Student: The target is ribonuclease H from Spirochaetota: MEKIIVYTDGGCWGNPGVGGWACVVIAEGEARELSGGEKLTTNNRMELTAAISALTAIYNTERFRNIPVLVNIDSQYVKNGITSWIHNWKKNGWKTAAKKPVLNQELWQKLDALNASLNVEWNWVKGHAGVEYNERCDQLCQMEMSKLK

The starting minibinder is: DELSRLMSAIIDSDDPERFFAYFDVLEKFMRREGFSGREKAAIYLLLARRMEDKPKAAAFLYRQRREAL

In silico complex, binder last:
Amino acid sequence: MEKIIVYTDGGCWGNPGVGGWACVVIAEGEARELSGGEKLTTNNRMELTAAISALTAIYNTERFRNIPVLVNIDSQYVKNGITSWIHNWKKNGWKTAAKKPVLNQELWQKLDALNASLNVEWNWVKGHAGVEYNERCDQLCQMEMSKLK
Amino acid sequence: DELSRLMSAIIDSDDPERFFAYFDVLEKFMRREGFSGREKAAIYLLLARRMEDKPKAAAFLYRQRREAL
Repeated sequence: MEKIIVYTDGGCWGNPGVGGWACVVIAEGEARELSGGEKLTTNNRMELTAAISALTAIYNTERFRNIPVLVNIDSQYVKNGITSWIHNWKKNGWKTAAKKPVLNQELWQKLDALNASLNVEWNWVKGHAGVEYNERCDQLCQMEMSKLK
Repeated sequence: DELSRLMSAIIDSDDPERFFAYFDVLEKFMRREGFSGREKAAIYLLLARRMEDKPKAAAFLYRQRREAL
């Protein structure tokens, strides 16, 4: 069974500051690139946005909805949140272990809905060394951020 | 400076969510600034030593140090 392969990246100058996000979606033997930027944002918001954008594109392509998706992500924050922390957040009213409001709740809710609607596996990849599509996502992020300086 | 601010944010984090949020930013900073594996290992060690009262975070940082060397 052929999987859809996704690579994502987010970045931000200053944090908060000018940010960019990118993803590459590989399906049906072809790679498709999506990217964008925001003038005032954070690194974590850009990492979440990249994942949301990739899964939204997949969800909006009806023939892809039942195909397994592998997401390669270099964010521990996003990976740990969507695979682990979110279960408790949904039970406790979106509070952290320290009883503070969970940051970026609205983006987490979007990601959770997409994750539940698709068959997604989350794979954490450390850095960008030697992974061509991770390096491409970084390039796209840098381009988007440069446009908004 | 930005490195000092990021390190302080990590050390002062009071939950895993904030710890990993700032850790991701530190990783991107060190990559963009061209830190070597040895330089990264030194940063992870400094952080781990400052966070021994938070055993899970310290263990994660010690593991990152070993992998960077």

Tutor: All structures and binding effects here are computed by a model, not measured.

Student: The first step is E17->M + F20->L + K28->Y, all in helix 2. What do those binder residues touch?

Tutor: E17 hydrogen-bonds to target W89, F20 rests against target Q76 and W85, and K28 forms salt bridges with target D9, E47 and D74. The substitutions are predicted to weaken binding greatly, leaving no reliable pose. Removing a positive charge from that acidic cluster is a plausible cause, though not an isolated one.

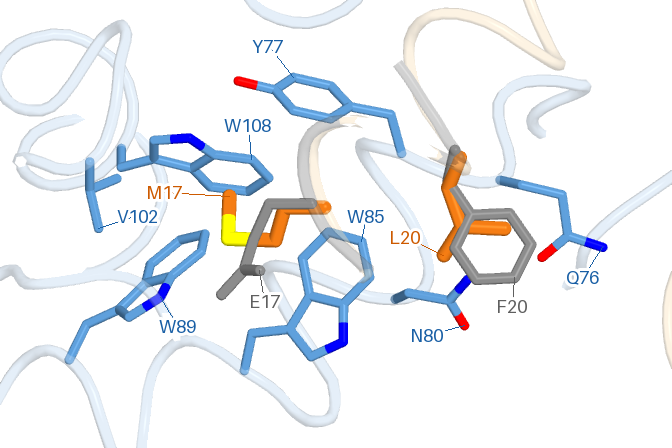
E17->M + F20->L overlaid on the starting pose near target Q76, W85 and W89, with old side chains gray, new ones orange and target residues blue. Here and below, any dashes link polar atoms that lie close in one sampled model; a bond that most other predictions lack is treated as absent in the text.

Student: What about E17->P + R18->A?

Tutor: Besides its hydrogen bond, E17 touches target W85, W89 and T96, while R18 sits near target K100. Computed binding goes up, making this the incumbent. P17 keeps contact with both tryptophans, and A18 makes no lasting contact. Proline may suit the helix's first turn, and losing arginine may relieve repulsion from K100.

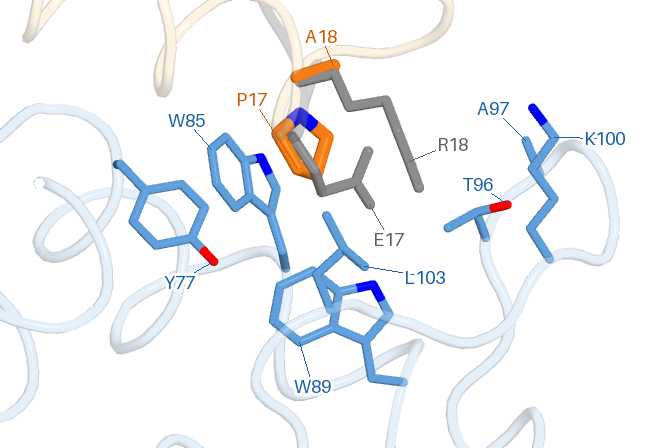
E17->P + R18->A near target W85, W89, T96 and K100.

Student: And P17->G + E67->F?

Tutor: P17 lies against the target tryptophans, and E67, in helix 4, pairs with target K126. This variant is far inferior by the score. G17 only grazes target Y77 and W85, while F67 lies against K126 without a salt bridge. Lost tryptophan packing may matter, as may the bulky phenylalanine.

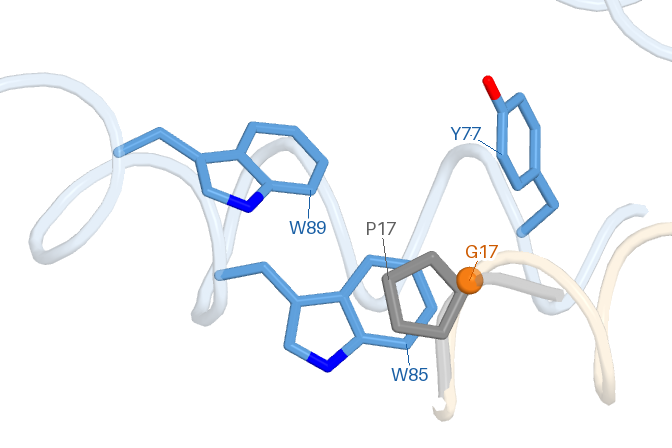
P17->G beside target Y77, W85 and W89.

Student: What happens with P17->Q + D24->P + K28->F?

Tutor: P17 covers the tryptophans, D24 hydrogen-bonds to target S75 and the backbone of Q76 and Y77, and K28 pairs with target D9 and E47. Computed binding drops sharply, and no dependable pose emerges. A mid-helix proline probably distorts helix 2, and neither it nor phenylalanine can supply the old polar bonds.

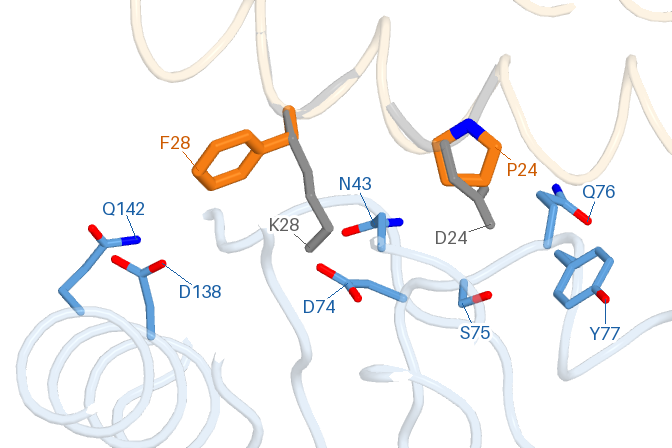
D24->P + K28->F overlaid on the incumbent's pose near target N43, D74, S75 and Q76.

Student: How does D15->Y + V25->L + F60->L fare?

Tutor: Loop residue D15 brushes target T96, V25 meets target N43, and F60, in helix 4, leans on target Q76. The combination is predicted to diminish binding severely. Y15 finds no stable partner, and L25 adds contact with target N15, but L60 hardly reaches Q76 and D24 stops packing there. Looser packing around Q76 may be the cost.

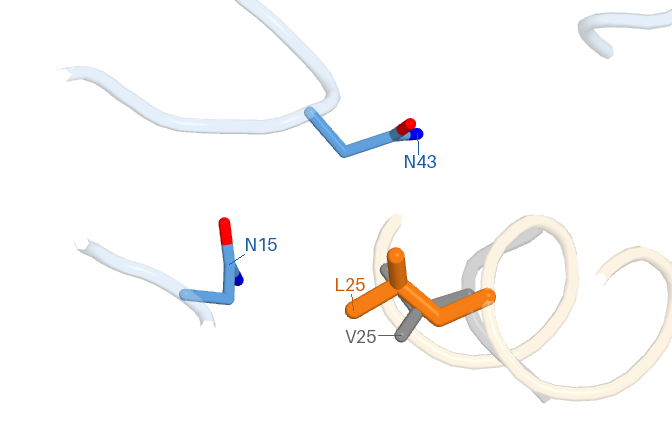
V25->L beside target N15 and N43.

Student: Next is F20->V + A21->E + E67->K.

Tutor: F20 contacts target Q76, Y77 and W85, A21 sits against Y77, and E67 pairs with target K126. Predicted binding weakens greatly, with no trustworthy pose. Each substitution is suspect: valine gives up aromatic surface, glutamate may crowd Y77, and lysine could repel K126.

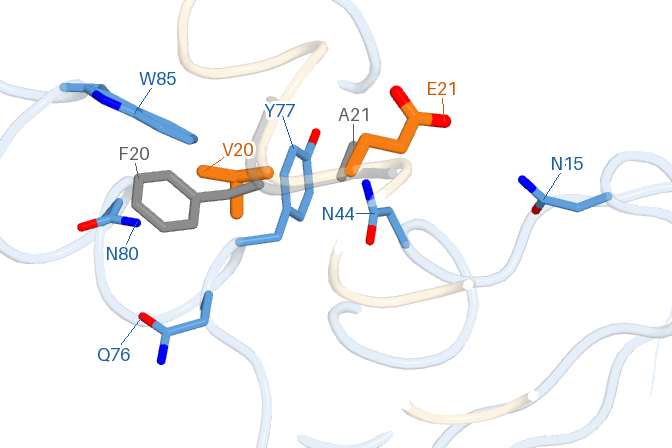
F20->V + A21->E near target Q76, Y77 and W85.

Student: What of P17->E + K56->E + E67->A?

Tutor: P17 touches the tryptophans, K56 in helix 4 has no regular partner, and E67 has its salt bridge. Computed binding is about the same, so the incumbent stays. E17 regains its hydrogen bond to target W89, while E56 and A67 make no persistent contacts. This hints that R18->A mattered more than the proline earlier, although effects could be cancelling here.

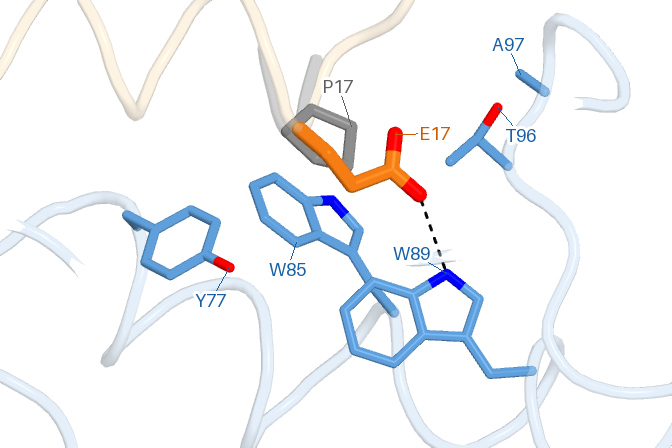
P17->E near target W85, W89 and T96.

Student: And D14->E + F20->Y + A57->Q?

Tutor: Neither loop residue D14 nor A57 in helix 4 holds a contact, while F20 lies against target Q76, Y77 and W85. This is predicted to boost binding and becomes the incumbent. E14 just reaches target K100, Y20 packs against Q76 and W85, and Q57 stays clear of the target. A longer acid or a more polar ring may help, but the credit can't be divided.

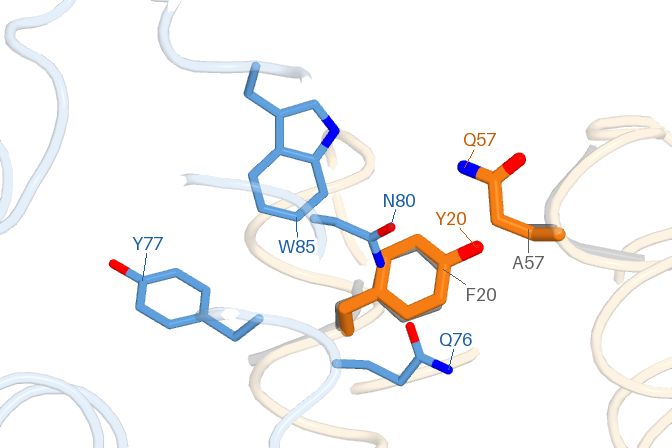
F20->Y + A57->Q, with target Q76, Y77, N80 and W85.

Student: What does A21->G do alone?

Tutor: A21's methyl group rests on target Y77. Removing it is predicted to strengthen binding, so glycine is carried forward. G21 only skims target N44 and Y77, but P17 now packs against Y77 and W89, and E67 recovers a salt bridge to target K126 that lapsed in the previous step. Glycine usually destabilizes a helix, yet here it may let helix 2 settle closer.

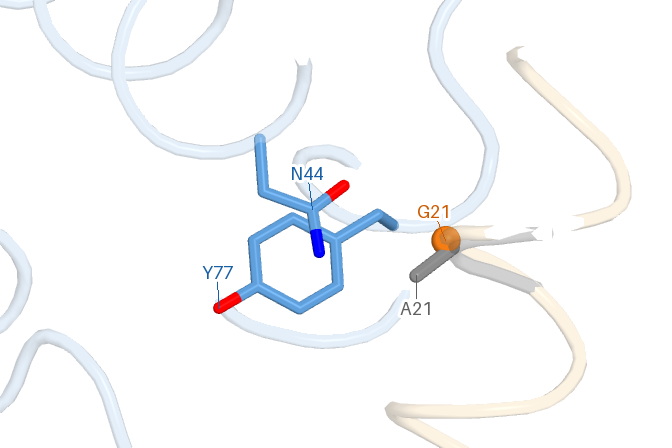
A21->G beside target N44 and Y77.

Student: And E67->A alone?

Tutor: E67 is paired with target K126. Computed binding is essentially unchanged, and the incumbent stands. A67 scarcely touches K126, so the salt bridge seems dispensable, perhaps because water competes for both charges.

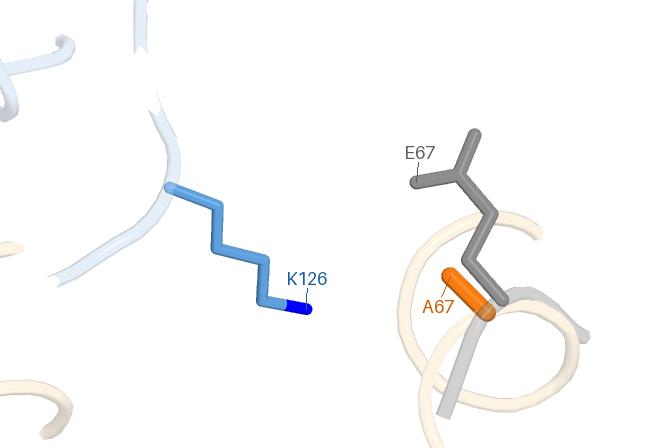
E67->A beside target K126.

Student: How about Y20->H + F23->M + D24->S?

Tutor: All three touch target Q76 from helix 2, and D24 also bonds to target S75 and the neighboring backbone. Computed binding goes down steeply. H20 still packs there, but M23 loses contact and S24 makes only glancing ones. Serine is probably too short to replace aspartate's hydrogen bonds, though the other substitutions may contribute.

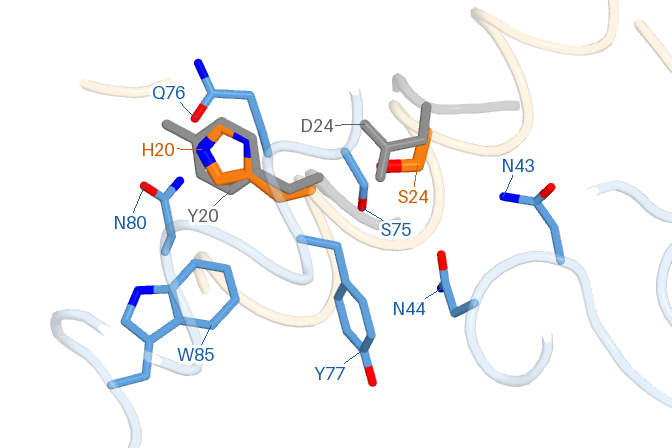
D24->S + Y20->H near target S75, Q76, Y77 and W85.

Student: Then E14->N + F60->L + Q64->A?

Tutor: E14 now forms a salt bridge with target K100, F60 rests on target Q76, and Q64 in helix 4 hydrogen-bonds to target K126. The result is much inferior by the score. None of the replacements keeps a contact, and F23 also leaves Q76. Both variants with L60 lose packing there, suggesting that the aromatic ring is useful.

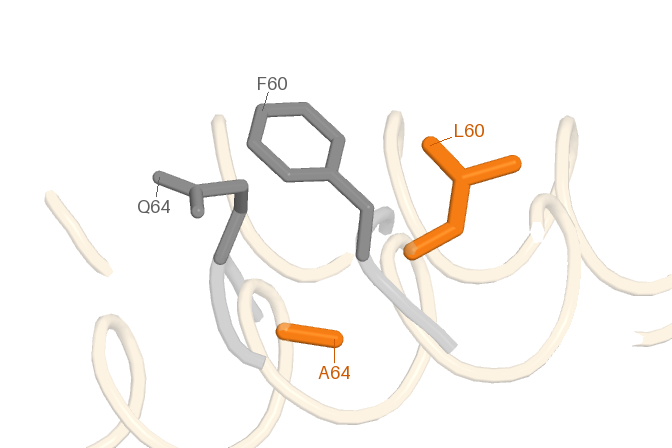
Q64->A + F60->L, with the old binder overlaid on the new pose and no target residue near enough to draw.

Student: What comes of P16->I + Q64->Y?

Tutor: P16, at the start of helix 2, touches target W85, and Q64 bonds to target K126. The pair is predicted to weaken binding. I16 still meets W85, but Y64 has no steady partner. F60 leaves target Q76 as binder R63 bonds to it, so helix 4 may have shifted unfavorably.

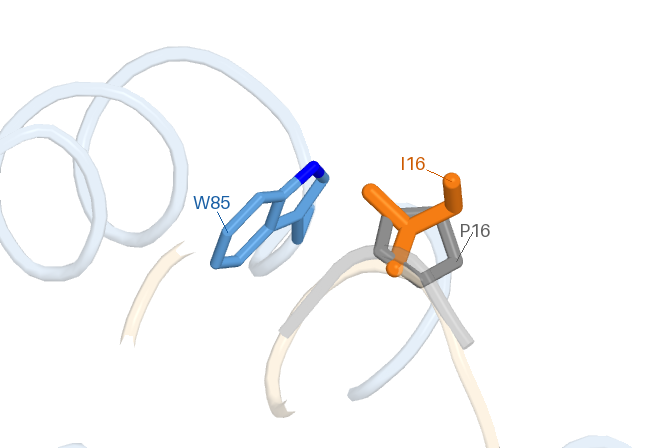
P16->I beside target W85.

Student: And K28->E + E67->K?

Tutor: K28 pairs with target D9 and E47 and bonds to the backbone of G10, while E67 pairs with target K126. Computed binding plunges, and no credible pose remains. Both reversals would bring like charges together. Since E67 tolerates alanine, K28 is the stronger suspect, but the other variant with K67 also lost its pose.

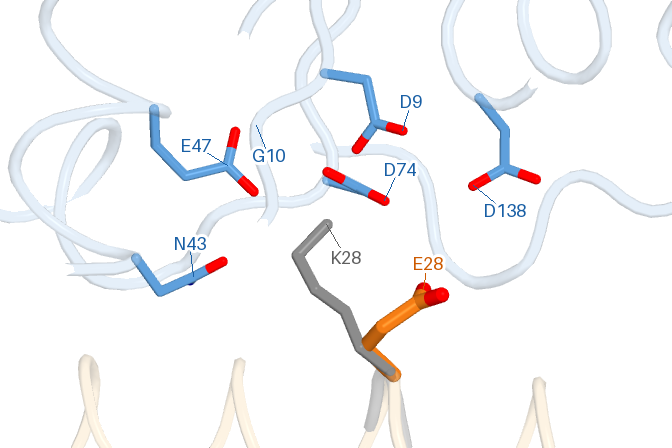
K28->E overlaid on the incumbent's pose near target D9, G10, E47 and D74.

Student: What about P16->G + E67->D?

Tutor: P16 lies on target W85, and E67 pairs with target K126. By the score the variant is level with the incumbent, which stays. G16 has little contact with W85, D67 keeps the salt bridge, and Q64 loses its hydrogen bond. Neither that bond nor P16's packing appears essential.

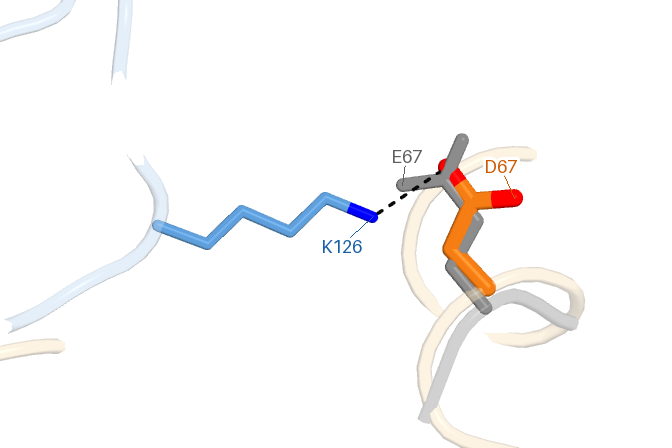
E67->D beside target K126.

Student: And Y20->H + A68->V?

Tutor: Y20 packs against target Q76 and W85, and A68, in helix 4, brushes target K126. This is predicted to diminish binding. H20 keeps the same partners, and V68 has none, so the contacts explain little. Histidine's smaller ring may cover the site less well.

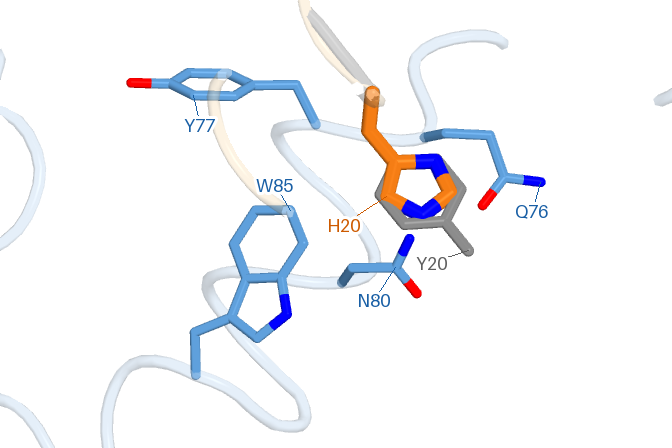
Y20->H near target Q76, Y77, N80 and W85.

Student: Which design is best overall?

Tutor: The incumbent, far superior to the start by the score, carries D14->E + E17->P + R18->A + F20->Y + A21->G + A57->Q: DELSRLMSAIIDSEDPPAFYGYFDVLEKFMRREGFSGREKAAIYLLLARRMEDKPKQAAFLYRQRREAL

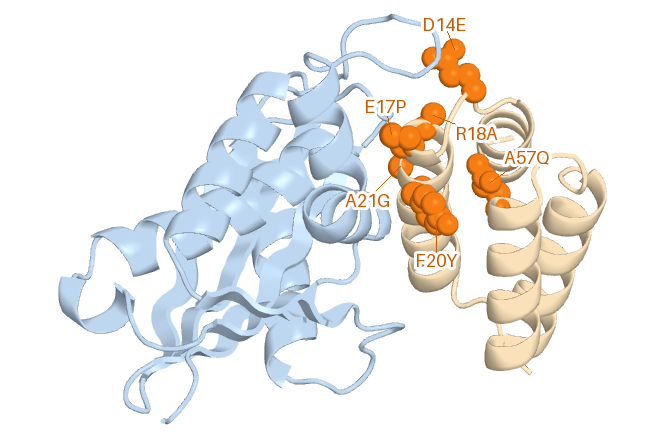
The final complex, with the target pale blue, the binder pale orange and side chains that differ from the start as orange spheres.

Student: So what does this target want from a binder?

Tutor: The predictions favor an interface built on helix 2, with K28 facing target D9 and E47, and D24 bonding to target S75 and the adjacent backbone. They favor aromatic rings at binder positions 20, 23 and 60 around target Q76, proline or glutamate at 17 against the target tryptophans, and glycine at 21 beside target Y77. Near target K100, an acid at 14 and no positive charge at 18 seem preferable. Position 67 accepts either acid or alanine.

They argue against losing the charge at 28, putting proline mid-helix, shrinking the aromatics or facing target K126 with lysine. Only the preference for glycine at 21 and the tolerance of alanine at 67 come from single substitutions; the rest is inferred from combinations.